# Side-chain mutations in a minibinder against a DUF3168 protein

A site in which exposed hydrophobic residues lie among charged and polar groups poses a double problem: a binder must cover the nonpolar surface while leaving its polar surroundings satisfied. Such a site, formed by helices, strands and loops of a DUF3168 domain-containing protein from Enterococcus, was the target of a 63-residue minibinder with two helices at the interface. All structures and binding outcomes were computed, and none was measured experimentally.

Target sequence: MIKKMPDQEIFDEVYKLCRRFTENVFDHRPANETSYPFVDIGATYITNFPTKSAIKGTVTIDLNVWGLAQQRKSVSDLANQIFLASLEMRETPNYFISTDIQSSTITLREDNSTNTRLWRGMLSLSINF

Starting binder: HRKLSREELREILKIFFQMADAAIDRLYEANGGDGKMHDDAVEKFYRAFNQAFREMVKRIESQ

Modelled complex:
């Protein structure tokens, strides 16, 4: 069995975690946002420090929760639920993991870059392996 | 002094998130409900919130 890399397994675990709270989870920002609110899982970054006996490091995953102007509470609730649930993640198939709460962030902002006013919940989850 | 358990951190965060939502609701009510809060006030609040939470945890765990 080929062992997946930490960033792929952690991405898969985060994707599964988000789906506990919403069906609308995408690995890219969808072109048509008719199903608000939704989650996109954006950039994934890995910083690893191989040791003599193991690969150690950190995967940072950026997520966005998008909602319509009237959906601020739904966006914040969904973002908060995902952030809180990420603290419960303990492992992937091949790695023991732990979310580093002090390196992880959550921010909420209005997005006026389009004609549609949107709320954007921005999460950066820092996950050690 | 002691490391906060993951469950303790989760419960504290849950309370912090509830307080953040309530505070933002009060700011919107005070500004007439649909007034754009000036200069990304909600984002600035969350940035301050993240910083305060980290400092609190650091102080507890470093004692």
């Amino acid at each position: 069995m080929i062992k997946k890399m930490p960033d792929q397994e952690i991405f898969d675990e985060v994707y599964k975690l988000c789906r506990r709270f919403t069906e609308n989870v995408f690995d890219h920002r969808p072109a048509n946002e008719t199903s608000y609110p939704f989650v996109d899982i954006g950039a994934t970054y890995i910083t690893n420090f191989p040791t003599k006996s193991a690969i150690k490091g950190t995967v940072t995953i950026d997520l966005n929760v998008w909602g319509l102007a009237q959906q601020r509470k739904s966006v914040s609730d969904l973002a908060n639920q995902i952030f809180l649930a990420s603290l419960e993640m303990r492992e992937t198939p091949n790695y023991f993991i732990s979310t580093d709460i002090q390196s992880s962030t959550i921010t909420l902002r209005e997005d006026n870059s389009t004609n549609t006013r949107l709320w954007r919940g921005m999460l950066s989850l820092s996950i050690n392996f | 002094h002691r490391k906060l358990s993951r469950e303790e951190l989760r419960e504290i965060l849950k309370i912090f998130f509830q307080m953040a939502d309530a505070a933002i609701d009060r700011l919107y009510e005070a500004n007439g409900g649909d007034g754009k809060m000036h200069d990304d006030a909600v984002e600035k609040f969350y940035r301050a919130f993240n910083q305060a939470f980290r400092e609190m945890v650091k102080r507890i765990e470093s004692q």

Residues numbered up to 63 are the binder's, and all higher numbers refer to the target. Each variant was made from, and compared with, the best design so far.

## p.Glu43Gln + p.Val57Gln

In the second helix, Glu43 formed a salt bridge with Arg109, touched Thr107 and made a backbone hydrogen bond with Leu108, while Val57 rested against Gln102. Predicted affinity fell sharply. The variant could not be placed reliably on the target, so neither mutation could be singled out.

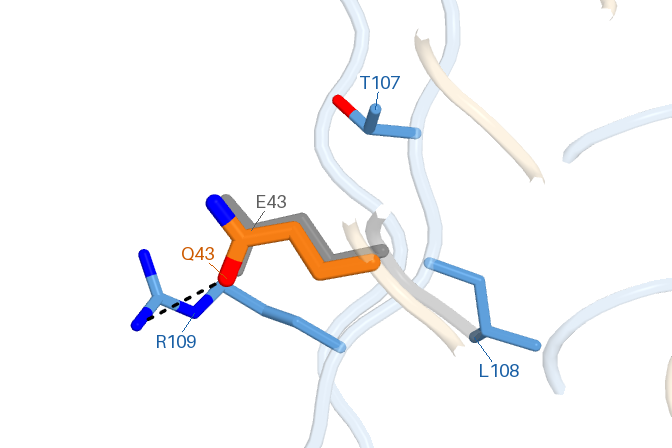
The p.Glu43Gln site beside Thr107, Leu108 and Arg109, with the old side chain in gray, the new one in orange and target residues in blue. These views use one predicted model apiece and draw its polar contacts as dashes; some don't hold up in repeat predictions, and the text doesn't count them.

## p.Arg6Pro + p.Phe17Leu + p.Lys36Glu

In the first helix, Arg6 hydrogen-bonded to Ser98 and the backbone of Leu87 and Thr99, close to the like-charged Arg90. Phe17 contacted Asn80, Phe83, Leu84 and Ile106, and Lys36, in the loop, grazed Glu110. The predicted effect on binding was favorable, and all three mutations were carried forward. Pro6 lay against Arg90, Leu17 kept the old contacts except Phe83, and Glu36 had no stable partner. Relief of repulsion from Arg90 may have contributed.

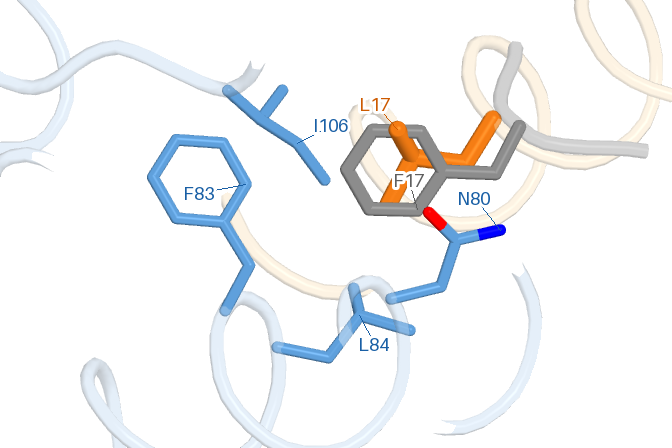
The p.Phe17Leu site with Asn80, Phe83, Leu84 and Ile106.

## p.Val42Ile + p.Tyr46Ala

In the second helix, Val42 met Leu108 and Trp119, and Tyr46 lay along the strand from Ile106 to Leu108. Binding was predicted to be greatly weakened, and no dependable complex emerged. Removing the ring plausibly left the strand uncovered, although isoleucine may also have fitted poorly.

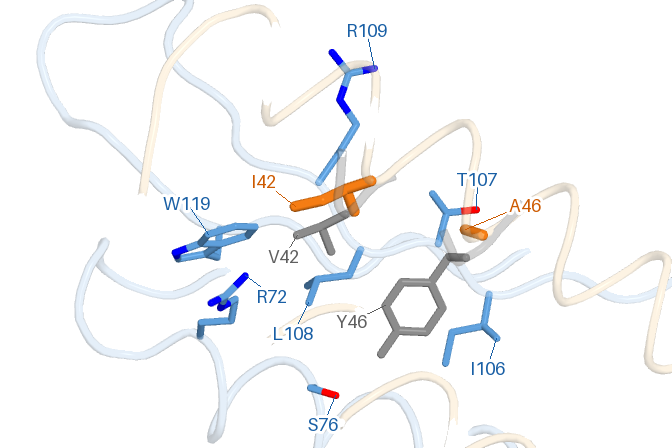
The p.Val42Ile and p.Tyr46Ala sites near Ile106, Thr107, Leu108 and Trp119.

## p.Leu13Tyr + p.Asp21Glu + p.Lys58Phe

Leu13 contacted Phe83, Leu84 and Ile101, Asp21 hydrogen-bonded to Asn80 near the like-charged Asp77, and Lys58 brushed Gln102. Modelled binding dropped steeply. Tyr13 hydrogen-bonded to Asn80, Glu21 reached Arg72 and Ser76, and Phe58 remained peripheral. Leu17 lost Leu84 and Ile106, suggesting that new polar bonds did not compensate for disturbed packing, perhaps caused by the bulky tyrosine.

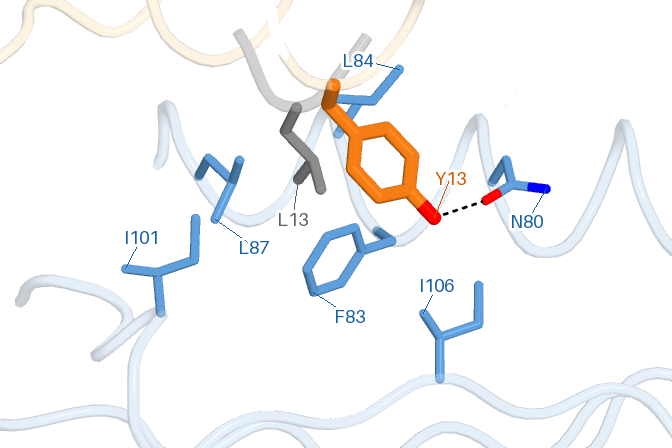
The p.Leu13Tyr site with Asn80, Phe83, Leu84 and Ile101.

## p.Asp25Ile + p.Arg54Lys

Asp25, in the first helix, formed salt bridges with Arg72 and Lys73, while Arg54, in the second, leaned on Gln102. Predicted recognition of the target was poorer. Lys54 hydrogen-bonded to the Gln102 backbone, but Ile25 only skimmed Arg72. Loss of the carboxylate facing this basic patch was the likelier cause.

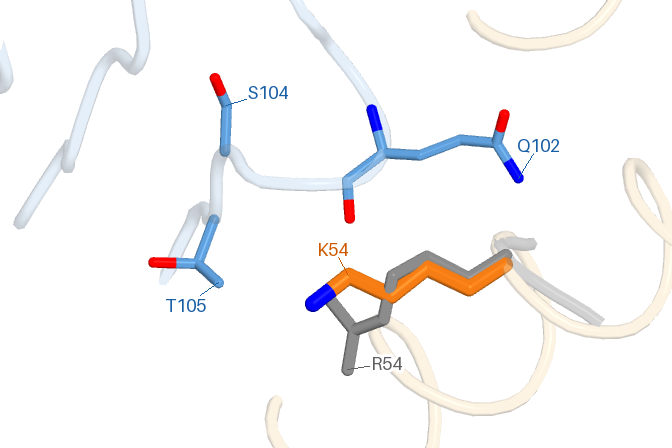
The p.Arg54Lys site with Gln102, Ser104 and Thr105.

## p.Arg54Ser

Serine replaced the arginine resting on Gln102. Predicted binding stayed about where it was, and the mutation was not retained. Ser54 hydrogen-bonded to the Gln102 backbone, which suggested that a long, charged side chain was dispensable here.

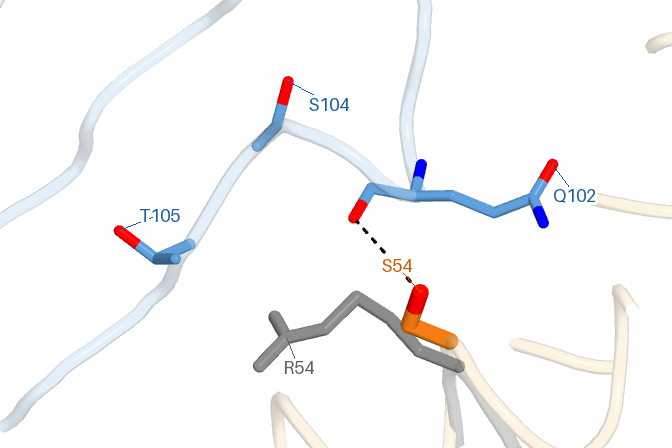
The p.Arg54Ser site with Gln102, Ser104 and Thr105.

## p.Leu17His

Leu17 sat against Asn80, Leu84 and Ile106. Predicted affinity went down markedly, and the variant had no credible docked position. Since phenylalanine had been accommodated, the polarity of the imidazole was a more probable cause than its size.

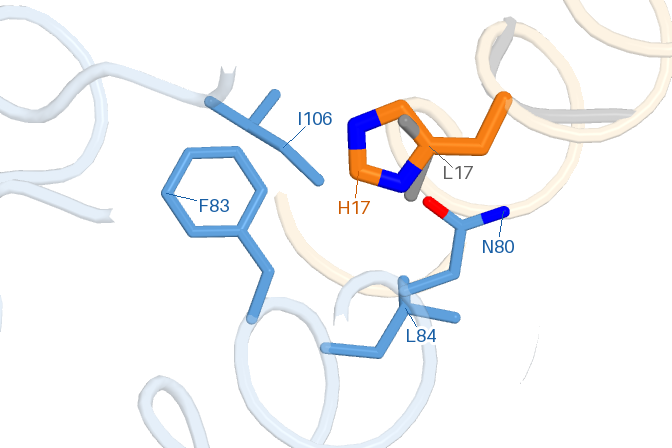
The p.Leu17His variant laid onto the earlier design's pose, with Asn80, Phe83, Leu84 and Ile106.

## p.Asp39Ala + p.Arg54Lys

Asp39, in the second helix, had no persistent target contact, and Arg54 touched Gln102. The computed effect was favorable, and both mutations were kept. Ala39 settled against Glu110, where an aspartate may have been repelled, and Lys54 hydrogen-bonded to the backbone of Gln102 and Ser104. Either could have supplied the gain.

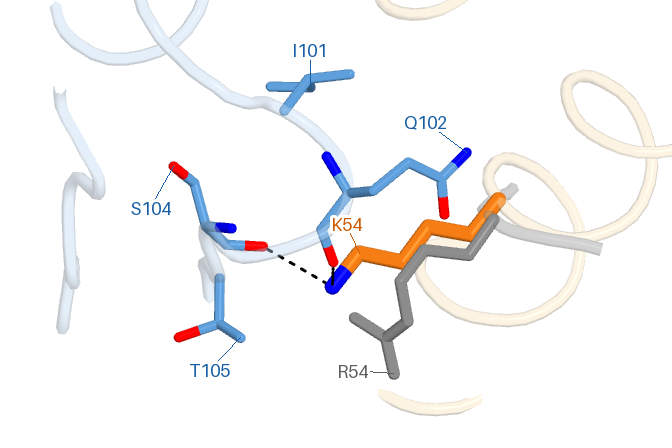
The p.Arg54Lys site with Ile101, Gln102, Ser104 and Thr105.

## p.Met56Glu

Met56, in the second helix, made no lasting contact with the target. Predicted binding improved, and the mutation was carried forward. Glu56 made none either, so the contacts did not explain the result.

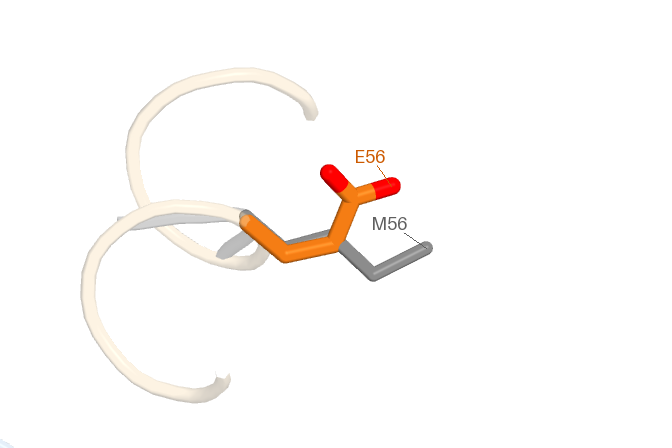
The p.Met56Glu site, with no target residue close enough to be drawn.

## p.Lys14Glu + p.Val42Trp

Lys14, in the first helix, lay against Leu84, and Val42 against Leu108 and Trp119. Modelled binding declined. Both new residues kept these partners, and Trp42 added Arg109. However, Ala39 left Glu110, and Tyr46 lost Ile106 and its hydrogen bond to Asn80. The indole may have displaced its neighbors, though the charge reversal could also have mattered.

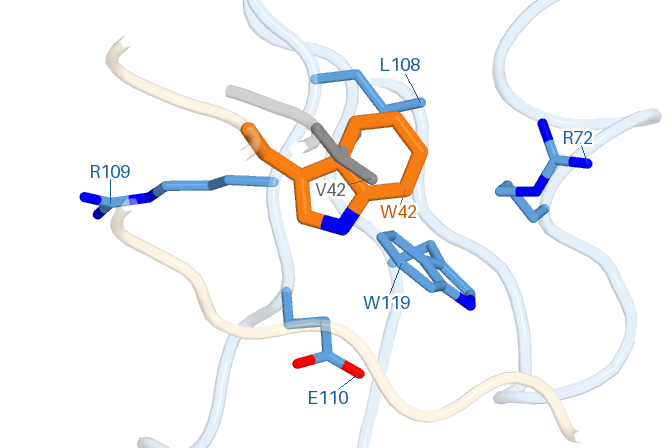
The p.Val42Trp site with Leu108, Arg109, Glu110 and Trp119.

## p.Lys14Phe

The lysine touching Leu84 was exchanged for an aromatic residue. Predicted recognition was poorer than in the best design so far. Phe14 still met Leu84, but Tyr46 again lost its bond to Asn80. Both variants lacking Lys14 had now shown this loss, hinting that the lysine helped set the alignment of the binder.

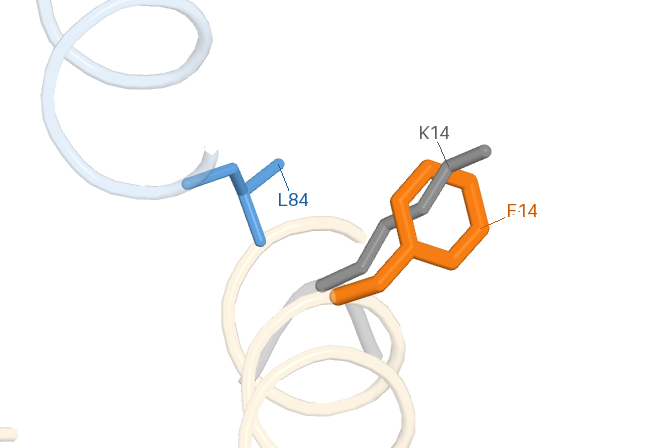
The p.Lys14Phe site beside Leu84.

## p.Leu13Ser + p.Glu43Tyr

Leu13 covered Phe83, Leu84 and Ile101, while Glu43 touched Arg109. Predicted binding became much worse, with no trustworthy model of the complex. A hydroxyl facing nonpolar residues and the removal of an acid beside Arg109 were both possible causes.

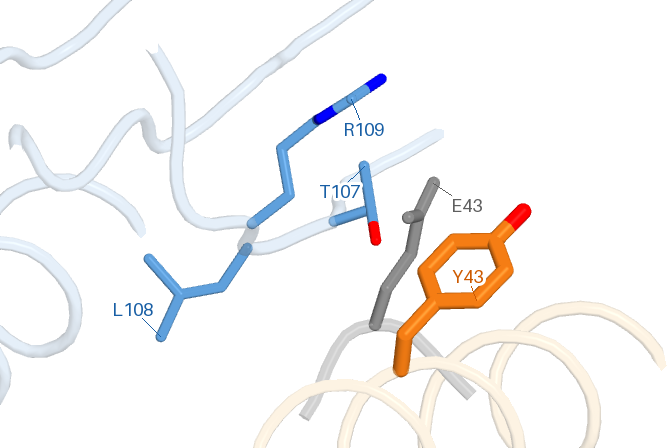
The p.Glu43Tyr mutation laid onto the earlier design's pose, with Thr107, Leu108 and Arg109.

## p.Asp21Ser + p.Tyr46Leu

Asp21 and Tyr46 both hydrogen-bonded to Asn80, and the tyrosine also covered Ile106, Thr107 and Leu108. Predicted affinity fell greatly, and the binder's placement became uncertain. Changing both partners of Asn80 together may have removed an anchor shared by the two helices.

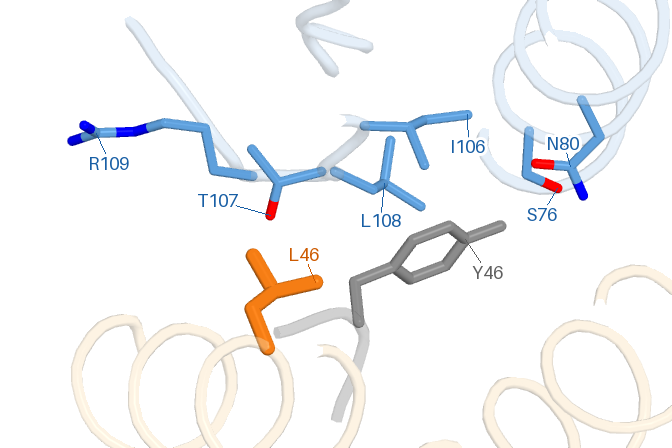
The p.Tyr46Leu mutation laid onto the earlier design's pose, with Asn80, Ile106, Thr107 and Leu108.

## p.Leu13Ala + p.Lys58Arg

Leu13 contacted Phe83, Leu84 and Ile101, and Lys58 now rested on Gln102. The predicted effect was favorable, and both mutations were adopted. Ala13 only grazed Leu84 and Leu87, whereas Arg58 added a hydrogen bond to Gln102. In the binder's loop, Met37 gained Ala69 and Glu110. A small, nonpolar residue at position 13 may have allowed closer seating, but its effect was not separated from the arginine's.

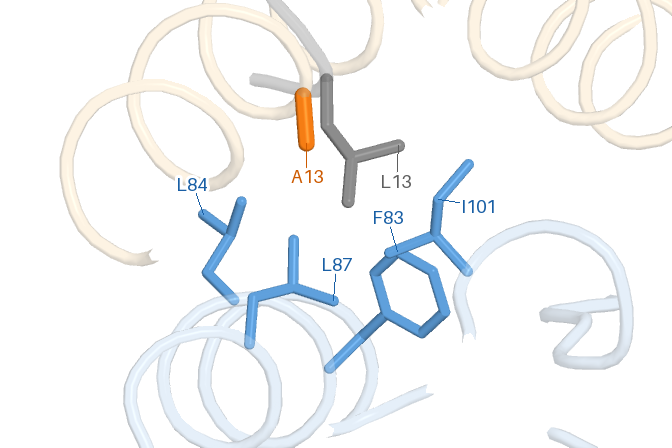
The p.Leu13Ala site with Phe83, Leu84, Leu87 and Ile101.

## p.Leu9Val + p.Phe53Ala

Leu9, in the first helix, touched Ile101, and Phe53, in the second, covered Phe83, Leu87 and Ile101. Computed binding was severely weakened. Val9 retained its contact, but Ala53 scarcely reached Ile101, so uncovering this hydrophobic patch was the more probable cause.

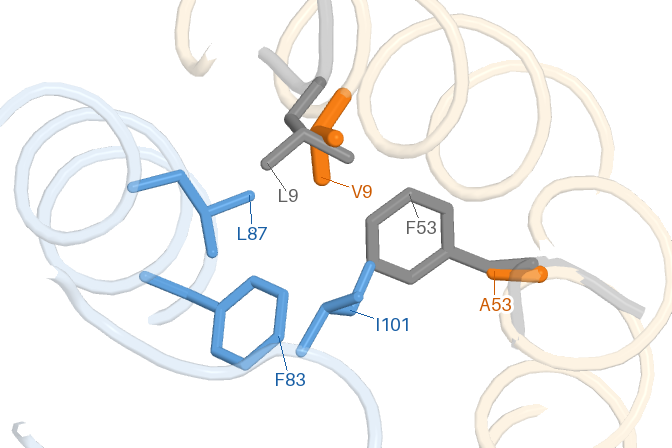
The p.Leu9Val and p.Phe53Ala sites with Phe83, Leu87 and Ile101.

## p.Leu17Val

Leu17 lay against Asn80 and Leu84. Predicted binding dropped substantially. Val17 kept both partners, yet Met37 lost Ala69, Glu110 and Arg117. The shorter, β-branched side chain, which suits helices less well, may have shifted the binder enough to loosen the loop.

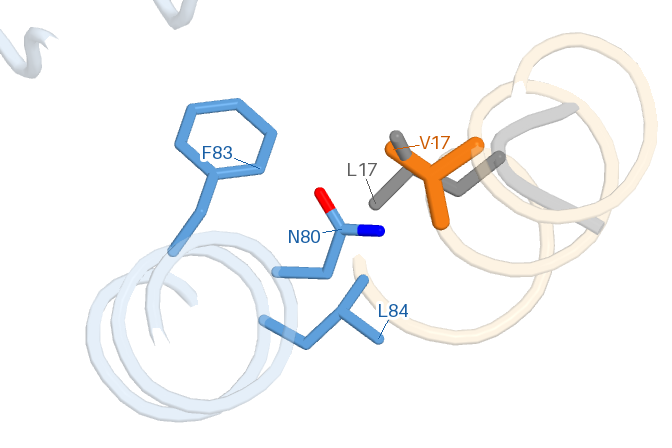
The p.Leu17Val site with Asn80, Phe83 and Leu84.

## p.Tyr28Thr + p.Phe49His

Tyr28, in the first helix, rested on Arg72, and Phe49, in the second, on Phe83 and Ile106. Predicted recognition was far poorer. Thr28 hardly reached Arg72, His49 held no stable contact, and Met37 lost Ala69 and Glu110. Either lost ring could have been responsible.

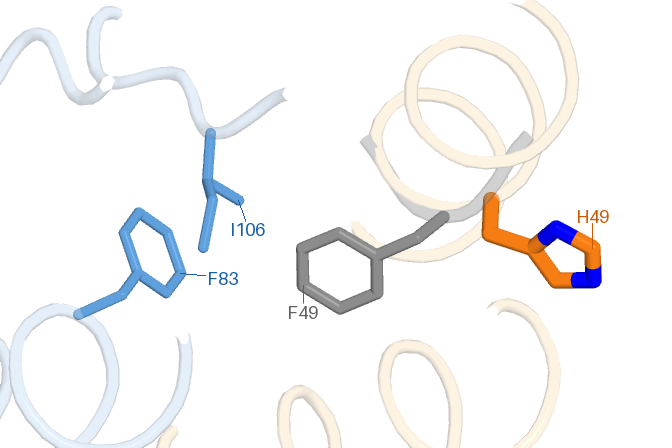
The p.Phe49His site with Phe83 and Ile106.

## p.Pro6Met + p.Phe49Leu

Pro6 contacted Glu88 and Arg90, while Phe49 met Phe83 and Ile106. Modelled binding worsened. Met6 preserved the proline's contacts, whereas Leu49 no longer engaged the target, suggesting that hydrophobicity alone was insufficient at position 49.

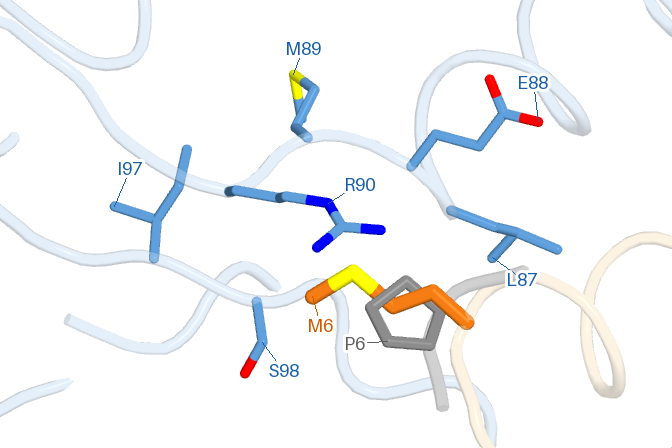
The p.Pro6Met site with Leu87, Glu88 and Arg90.

## p.Tyr46Leu + p.Phe49Trp

Tyr46 linked Asn80 to the strand from Ile106 to Leu108, next to the contacts of Phe49 with Phe83 and Ile106. Predicted affinity decreased sharply. Leu46 kept Thr107 and Leu108 but lost Asn80 and Ile106, and Trp49 found no consistent partner. Both positions appeared to depend on the particular shape of the original ring.

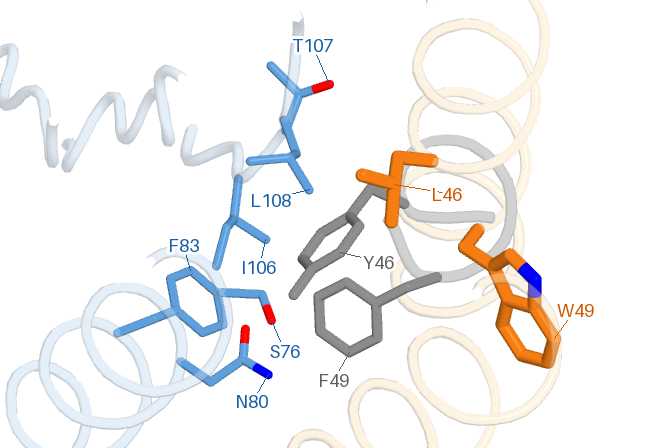
The p.Tyr46Leu and p.Phe49Trp sites with Asn80, Phe83, Ile106, Thr107 and Leu108.

## The final design and the requirements of the site

The best design overall carried p.Arg6Pro + p.Leu13Ala + p.Phe17Leu + p.Lys36Glu + p.Asp39Ala + p.Arg54Lys + p.Met56Glu + p.Lys58Arg. It was predicted to bind far better than the starting design, with a confidently modelled interface.

Final binder: HRKLSPEELREIAKIFLQMADAAIDRLYEANGGDGEMHADAVEKFYRAFNQAFKEEVRRIESQ

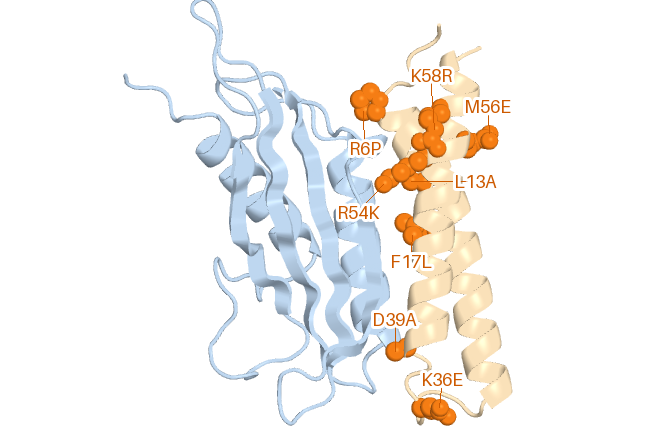
The final complex, with the target in pale blue, the binder in pale orange and side chains differing from the start as orange spheres.

The predictions favored an aromatic center: Tyr46 joining Asn80 to the Ile106–Leu108 strand, Phe49 against Phe83 and Ile106, and Phe53 over Phe83, Leu87 and Ile101. Around it they favored leucine at 17, lysine at 14 and compact nonpolar residues at 13, 39 and 42, with Met37 resting on Ala69, Glu110, Arg117 and Trp119. At the rim, the preferred design offered Asp21 to Asn80, Asp25 and Tyr28 to the basic patch around Arg72, and Arg58 to Gln102, while position 54 was tolerant.

The predictions argued against replacing the central rings, placing histidine or valine at 17, adding bulk at 13 or 42, and removing the acids at 25 or 43. They also hinted at avoiding like charges opposite Arg90 and Glu110. The evidence was most direct for positions 14 and 17, which were mutated alone, whereas most other preferences were inferred from combined mutations.